# Designing a minibinder against a 2-oxoacid dehydrogenase acyltransferase domain

An exposed β-strand poses a particular chemical problem. Its backbone offers hydrogen bonds to a partner strand, but that partner must also suit the side chains on either face, some greasy and some charged. Here the strand belongs to a bacterial 2-oxoacid dehydrogenase acyltransferase catalytic domain-containing protein, and the partner is a 76-residue minibinder.

Target sequence: MKLTYLPFFIKALIIALKEFPVFNASLDDERKEILLKRYYHIGIAVDTPDGLIVPVIRHADRKTVFQLAEEISQLTMQAWEGKLTLNQITGGTFTISNVGPIGSLLATPIINHPEAAILTLHKMEPRMVVRNREGVIRLMMNMALSFDHRIIDGADAIRFTNRMRQLLENPDLLWAEMI

Starting binder: RRRRRFRIVRVVYDDEDGPSDPVLSLYDYEDGEFYPLPPYDDLPDDIREAVDRFNNGEDPEVYIDDDGNVSFVDDR

Computed backbone of the complex, before any changes:
């Protein structure tokens, strides 16, 4: 996964989470309650030699693309150096997992409890596609969403992923969300 | 004829100032919004039945059509 485009995915994600709040929720089994969170702490899964770790970008909705890029770079470096603190790996509301550079294209990670869903980004690859009746080469990425069926219905998941695709394919919509 | 699907949920709104009191709500699968229900004694009979089933540990879902008619997803 190239880190240079991940801030844009996070901005698109936050727009989608605001429109589909169940994806930013958690289930309190003891109280039979759905906690709808009005803050956006986005976990970024990092596969290190010592295992998988999930640093958290707190208040990702309040950060610019530039601030997100700097924080992703810092957290990724700290993950590789084994220097993340407990506070940096807890309290996430939704997780993005990057399995494309190393793992299987079909691998789907387990939801990071108590979160309700996880978005898996697969390897970005050049593919020949047809655009306006011409063959062109485009960078294409598969996305997979894993979600808690106790909270989220399959139709919601389809609408959520379609919204993500729409935002990522239409950069003008992302301009309106700059802080 | 045209009907929207809802489920009964108990919702807590959580922000950094802490969680709200729980609110019994309808979740609308079409728009993804949570609609607070009136107090129990003010509920229509068919919605009150859904709430009773929810309080008894079930996960009821209902259709509500344009005329306000309610039917259960799993029954009829």
């Amino acid at each position: 996964m190239k880190l240079t485009y991940l801030p844009f995915f996070i901005k698109a994600l936050i727009i989608a989470l605001k429109e589909f709040p169940v994806f930013n929720a958690s289930l309190d089994d003891e109280r039979k309650e759905i906690l709808l969170k009005r803050y956006y702490h986005i976990g970024i899964a990092v596969d290190t030699p010592d295992g998988l770790i999930v640093p958290v970008i707190r208040h990702a909705d309040r950060k610019t693309v530039f601030q997100l890029a700097e924080e992703i770079s810092q957290l990724t470096m700290q993950a590789w150096e084994g220097k993340l603190t407990l506070n940096q790996i807890t309290g996430g509301t939704f997780t993005i997992s990057n399995v494309g550079p190393i793992g299987s294209l079909l691998a789907t990670p387990i939801i990071n409890h108590p979160e309700a869903a996880i978005l898996t980004l697969h390897k970005m690859e050049p593919r020949m596609v047809v655009r306006n009746r011409e063959g062109v080469i485009r960078l294409m990425m598969n996305m997979a969403l894993s979600f808690d069926h106790r909270i989220i219905d399959g139709a919601d998941a389809i609408r959520f992923t379609n919204r993500m695709r729409q935002l990522l394919e239409n950069p003008d919509l992302l301009w309106a969300e700059m802080i | 004829r045209r009907r929207r699907r809802f489920r009964i949920v108990r919702v807590v709104y959580d922000d950094e100032d802490g969680p709200s009191d729980p609110v019994l709500s309808l979740y609308d699968y079409e728009d993804g919004e949570f609609y607070p229900l009136p107090p129990y004694d003010d509920l229509p009979d068919d919605i009150r039945e859904a709430v009773d089933r929810f309080n008894n540990g079930e996960d009821p879902e209902v259709y509500i059509d344009d005329d306000g008619n309610v039917s259960f997803v799993d029954d009829r």

Every structure and outcome below is computed, and none is measured.

At the start, the binder's first strand pairs with the backbone of target Ile34, Leu36 and Arg38, while binder Tyr27 and Tyr29 reach target Asp156 and Arg159. Each round mutates the best design so far and is compared with it. Mutations always refer to the binder.

## Round 1: Arg7→Tyr

Problem: Would Arg7→Tyr tighten or loosen the predicted grip on the target?

Solution: Neither, likely. In the first strand, Arg7 hydrogen-bonds to the backbone of target Arg150 and Ile151. Tyrosine rests against target Ile34 instead, and binder Arg10 and Gly57 gain backbone hydrogen bonds to target Lys32. Gains may offset losses, and the mutation is not kept.

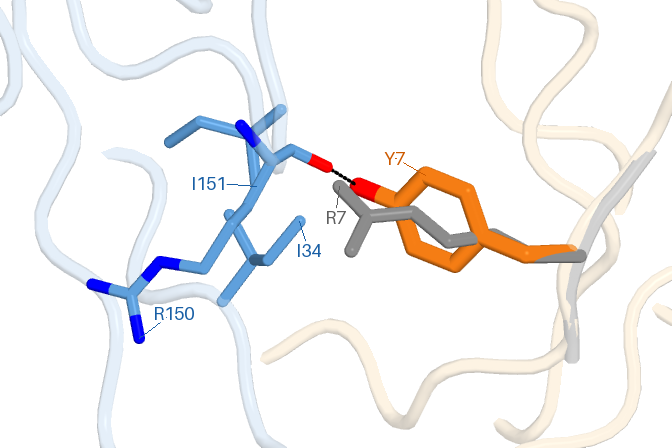
Arg7→Tyr near target Ile34, Arg150 and Ile151, with the old binder laid onto the new pose, the old side chain gray, the new one orange and target residues blue. Throughout, dashed lines are the polar contacts of just the one model drawn; the text follows the consensus of the predictions, so the two can differ.

## Round 2: Val11→Phe

Problem: What is the verdict on Val11→Phe?

Solution: Detrimental, by prediction. Val11 sits in the pairing strand against target Leu36. With phenylalanine, no reliable binding arrangement emerges, perhaps because the ring is too bulky for this spot. Valine stays.

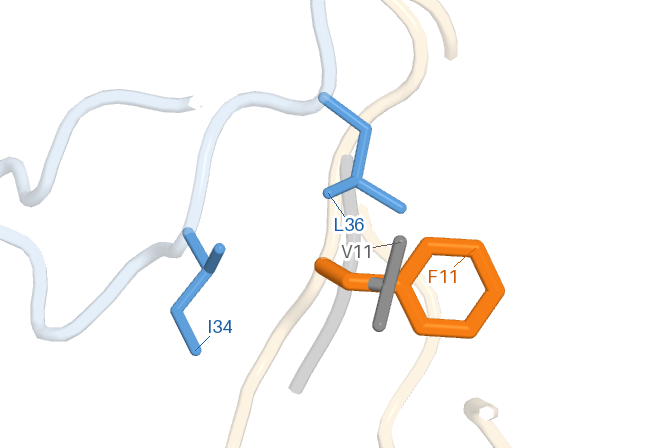
Val11→Phe beside target Ile34 and Leu36.

## Round 3: Arg7→Ile/Arg10→Lys/Val12→Ala/Asp14→Gln

Problem: Is this set of mutations harmful or helpful?

Solution: Harmful, the prediction suggests. All four lie in the first strand, where Arg10, Val12 and Asp14 pair with the target backbone and Asp14 also hydrogen-bonds to target Tyr39. The mutant cannot be placed with confidence, and no single mutation can be blamed. The set is dropped.

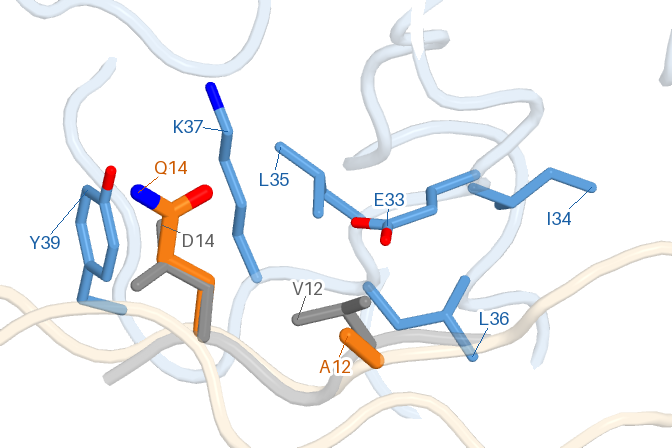
Asp14→Gln and Val12→Ala along target Glu33 to Lys37 and Tyr39.

## Round 4: Arg5→Asp/Arg7→Ser

Problem: Is this pair positive, negative or null for predicted affinity?

Solution: Negative, most likely. Arg5 loses its salt bridge to target Asp153, and neither new residue holds a steady contact. Binder Tyr27 also lets go of target Asp156. Putting an acid near another acid may contribute, though it is not tested alone. Both are discarded.

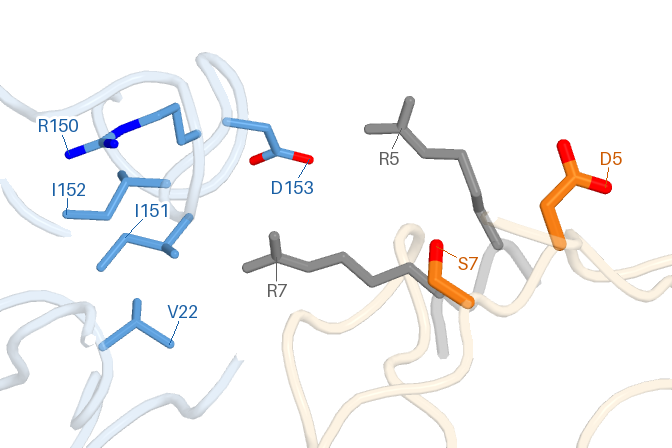
Arg7→Ser and Arg5→Asp near target Arg150, Ile151 and Asp153.

## Round 5: Asp14→Arg/Asp15→Ser/Glu16→Ser/Phe34→Glu

Problem: Would you expect these mutations to destabilise the complex?

Solution: Yes, it is predicted to be far less stable. Asp14 and the loop after it meet target Tyr39 and His59, while Phe34, in the third strand, covers target Leu36. No trustworthy pose remains. Arginine near target Lys37 and Arg38, or an acid against leucine, could each be costly. None is kept.

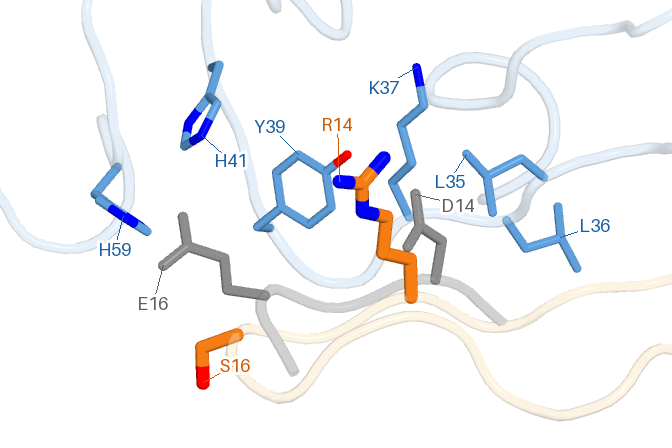
Asp14→Arg and Glu16→Ser near target Lys37, Tyr39, His41 and His59.

## Round 6: Val12→Lys/Glu33→Arg

Problem: Before this pair goes on the order sheet, is it expected to hurt binding?

Solution: No, it is predicted to help. Lys12 keeps valine's backbone pairing and packing, and adds a salt bridge to target Glu33, despite the like charge of target Arg31 nearby. Binder position 33, in the third strand, has no steady contact before or after. Binder Arg7 loses contacts with target Arg150 and Ile151, and Asp14 its hydrogen bond to target Tyr39. The salt bridge is a plausible but unisolated cause, and both mutations are carried forward.

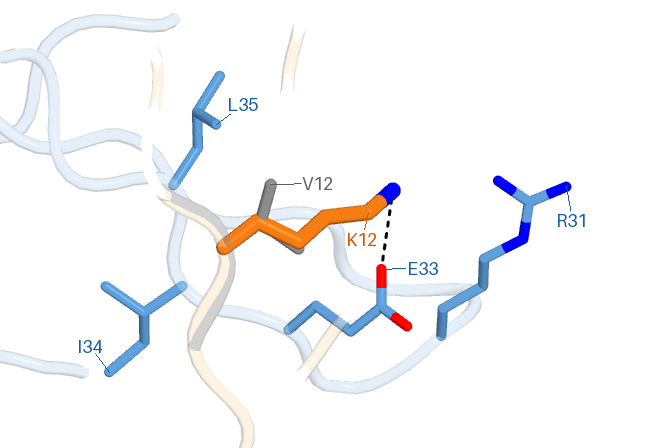
Val12→Lys among target Arg31, Glu33, Ile34 and Leu35.

## Round 7: Arg10→Gln/Val11→Leu

Problem: Would this pair tighten or loosen the modelled grip?

Solution: Loosen it. Gln10 still pairs with the target strand but lacks arginine's hydrogen bond to the backbone of target Arg31. Leu11 touches target Ile34 as well as Leu36, while binder Tyr29 loses its bond to target Arg159. As in round 2, a larger residue at 11 may fit poorly, although Gln10 could share the blame. Neither is kept.

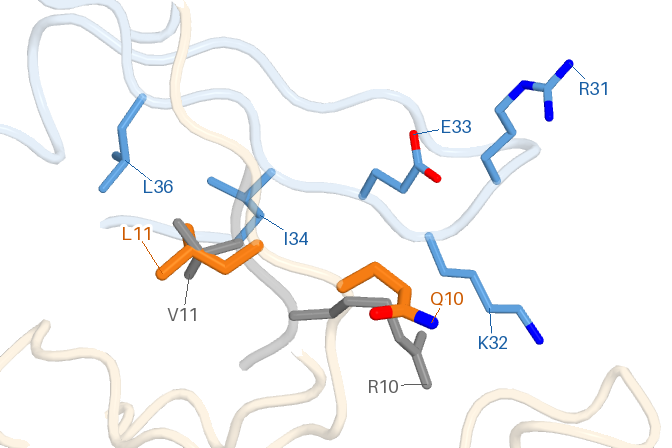
Arg10→Gln and Val11→Leu against target Arg31 to Ile34 and Leu36.

## Round 8: Val9→Leu/Arg10→Gln/Tyr13→Phe/Phe34→Leu

Problem: What is the verdict on these four mutations?

Solution: Strongly detrimental, by prediction. Val9 rests on target Ile34, Tyr13 on target Leu36 and Arg38, and Phe34 on target Val22 and Leu36. The mutant finds no dependable placement. Reshaping so much nonpolar surface at once may spoil the fit, and the set is dropped.

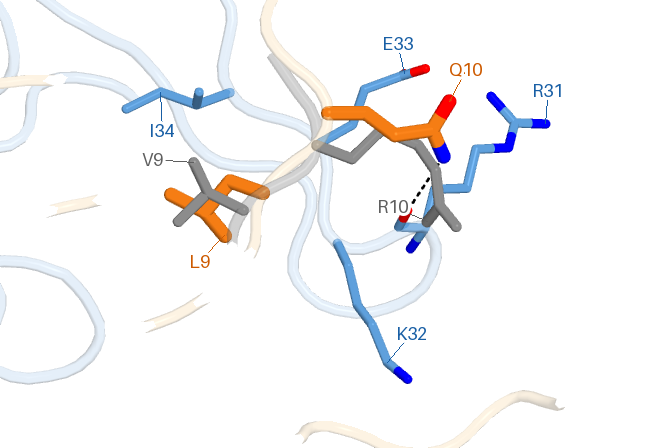
Arg10→Gln and Val9→Leu beside target Arg31 to Ile34.

## Round 9: Gly32→Ser

Problem: Is Gly32→Ser harmful or helpful?

Solution: Helpful, the model suggests. Gly32, in the third strand, only grazes target Pro21. Serine lies against target Phe20 and hydrogen-bonds to target Asp156. Its small hydroxyl side chain seems to fill unused space while finding a polar partner. It is carried forward.

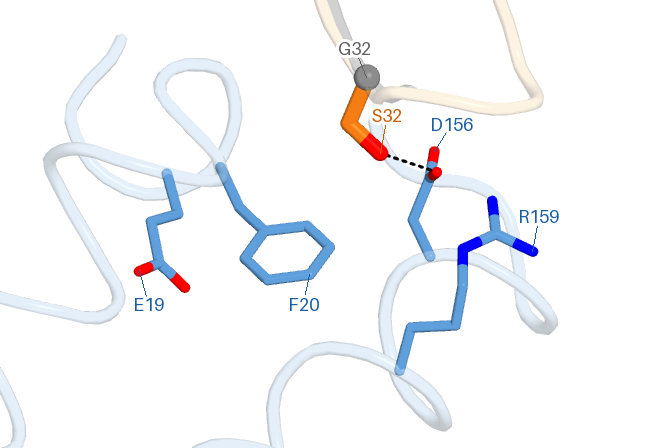
Gly32→Ser among target Glu19, Phe20, Asp156 and Arg159.

## Round 10: Glu16→Phe/Pro19→Ile/Leu24→Phe/Tyr35→Arg

Problem: Is this set positive, negative or null for predicted affinity?

Solution: Positive, most likely. In the loop, Phe16 trades glutamate's hydrogen bonds to target His41 and His59 for packing against both histidines and Tyr39, an aromatic cluster that should suit a ring. Position 19 still only brushes target Leu35, and 24 and 35 make no steady contact. Binder Arg10 gains a salt bridge to target Glu33. Phe16 is the visible candidate, but credit belongs to the set, and all four are carried forward.

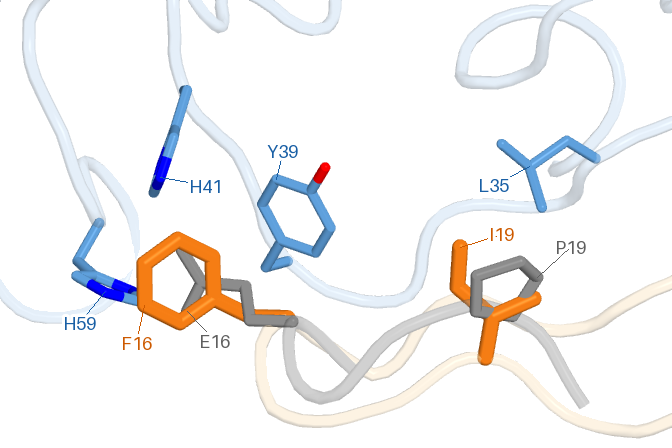
Glu16→Phe and Pro19→Ile near target Leu35, Tyr39, His41 and His59.

## Round 11: Arg10→His

Problem: Would you expect Arg10→His to destabilise the complex?

Solution: No, predicted stability stays about the same. Histidine gives up the salt bridge to target Glu33 but still lies against it and pairs with the backbone of target Ile34. The bridge appears dispensable, perhaps because binder Lys12 serves the same glutamate. Arginine stays.

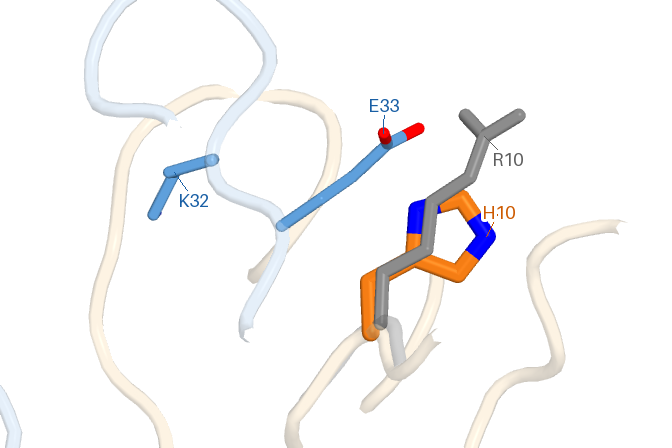
Arg10→His beside target Lys32 and Glu33.

## Round 12: Asp14→Ile

Problem: Before we order Asp14→Ile, is it expected to hurt binding?

Solution: Yes, predicted binding suffers. Isoleucine preserves the backbone pairing but loses the hydrogen bond to target Tyr39 and the contact with target Lys37. Binder Asp15 loses its salt bridge to target Arg38, and Phe16 slips off target His41. A short acid probably suits this polar, basic end of the strand, so aspartate stays.

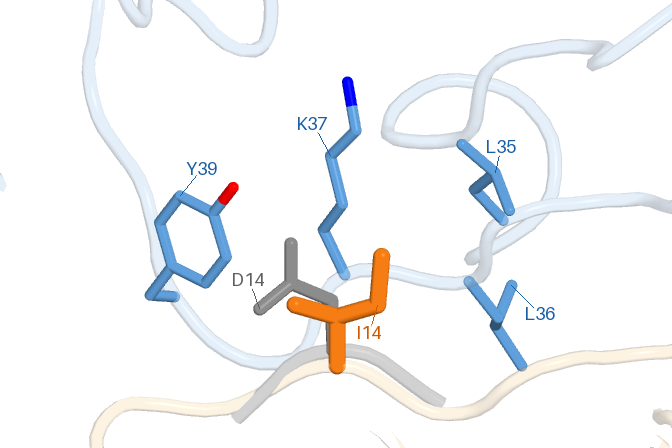
Asp14→Ile beside target Leu35, Leu36, Lys37 and Tyr39.

## Round 13: Arg7→Leu/Tyr13→Phe/Pro22→Glu/Phe54→Arg

Problem: Would these mutations tighten or loosen the predicted grip?

Solution: Loosen it. Leu7 now meets target Lys32, Phe13 packs as tyrosine does, and Glu22 loses proline's faint touch on target Glu33. In the helix, Arg54 replaces packing against target Lys32 with hydrogen bonds to the target backbone. The binder shifts, breaking the bonds from its Asp14 and Tyr27 to target Tyr39 and Asp156, which may explain the decline. The set is dropped.

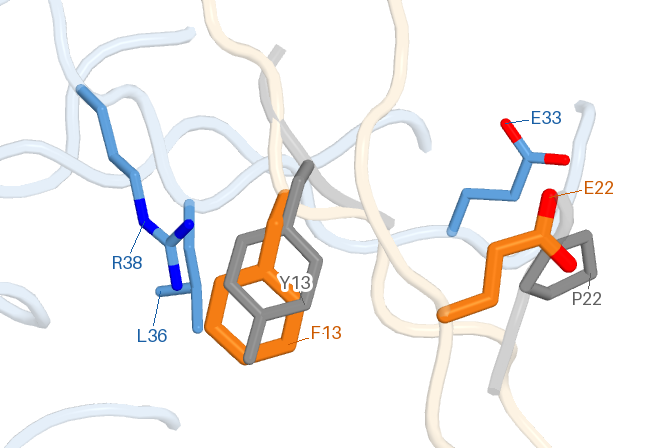
Tyr13→Phe and Pro22→Glu near target Glu33, Leu36 and Arg38.

## Round 14: Arg7→Gln/Tyr27→Phe/Arg33→Tyr/Phe54→Tyr

Problem: What is the verdict on this combination?

Solution: Detrimental, by prediction. Without its hydroxyl, position 27 in the second strand cannot hydrogen-bond to target Asp156. Arg33, which by now bonds to the backbone of target Lys18 and touches Glu19, gives way to a ring on target Pro21. Gln7 holds no contact, and Tyr54 bonds to the backbone of target Lys32. The lost hydrogen bonds are plausible causes, and none of the mutations is kept.

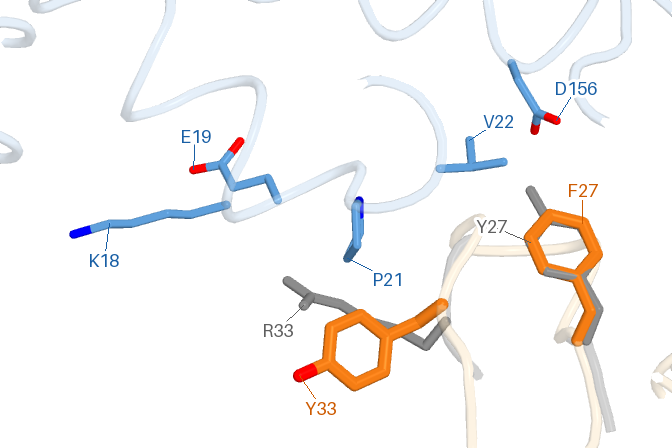
Arg33→Tyr and Tyr27→Phe near target Lys18, Glu19, Pro21 and Asp156.

## Round 15: Arg7→Lys/Asp31→Gln

Problem: Is this pair harmful or helpful?

Solution: Neither, as far as the prediction shows. Arg7 and Lys7 both merely skim target Arg150, and in the loop Gln31 loses only a faint touch on target Glu19. Both positions seem peripheral here, and the pair is not kept.

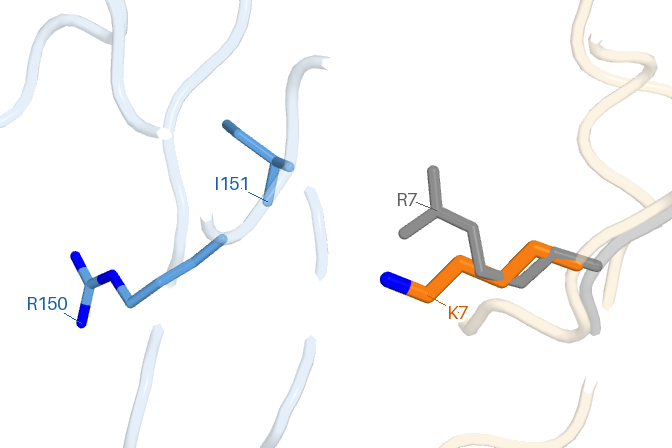
Arg7→Lys near target Arg150 and Ile151.

## What the target wants

The best design overall comes from round 10 and carries Val12→Lys/Glu16→Phe/Pro19→Ile/Leu24→Phe/Gly32→Ser/Glu33→Arg/Tyr35→Arg. It is predicted to bind far better than the start, with a confidently modelled interface.

Final binder: RRRRRFRIVRVKYDDFDGISDPVFSLYDYEDSRFRPLPPYDDLPDDIREAVDRFNNGEDPEVYIDDDGNVSFVDDR

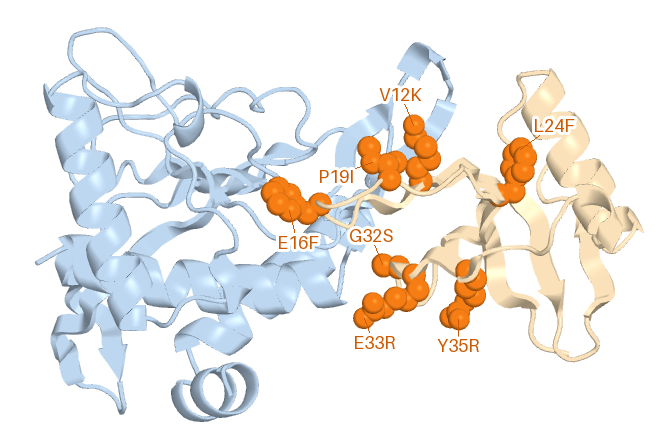
The final complex, with the target pale blue, the binder pale orange and side chains that differ from the start as orange spheres.

The predictions favor a binder strand, residues 9 to 14, paired with the target backbone at Ile34, Leu36 and Arg38. The preferred design lays Val9 on target Ile34, and Val11, Tyr13 and Phe34 on target Leu36. On the other face, it has a positive residue at 12 for target Glu33 and aspartate at 14 for target Tyr39.

Around that strand, the predictions favor a small hydroxyl residue at 32, which with Tyr27 engages target Asp156. An aromatic ring at 16 for target Tyr39, His41 and His59, and arginine at 33 for the backbone of target Lys18, are supported only as parts of combinations. Positions 7 and 10 tolerate some substitutions.

The predictions argue against extra bulk at 11, replacing the acid at 14, reshaping several nonpolar contacts together, and combinations that break the Tyr27 bond to target Asp156.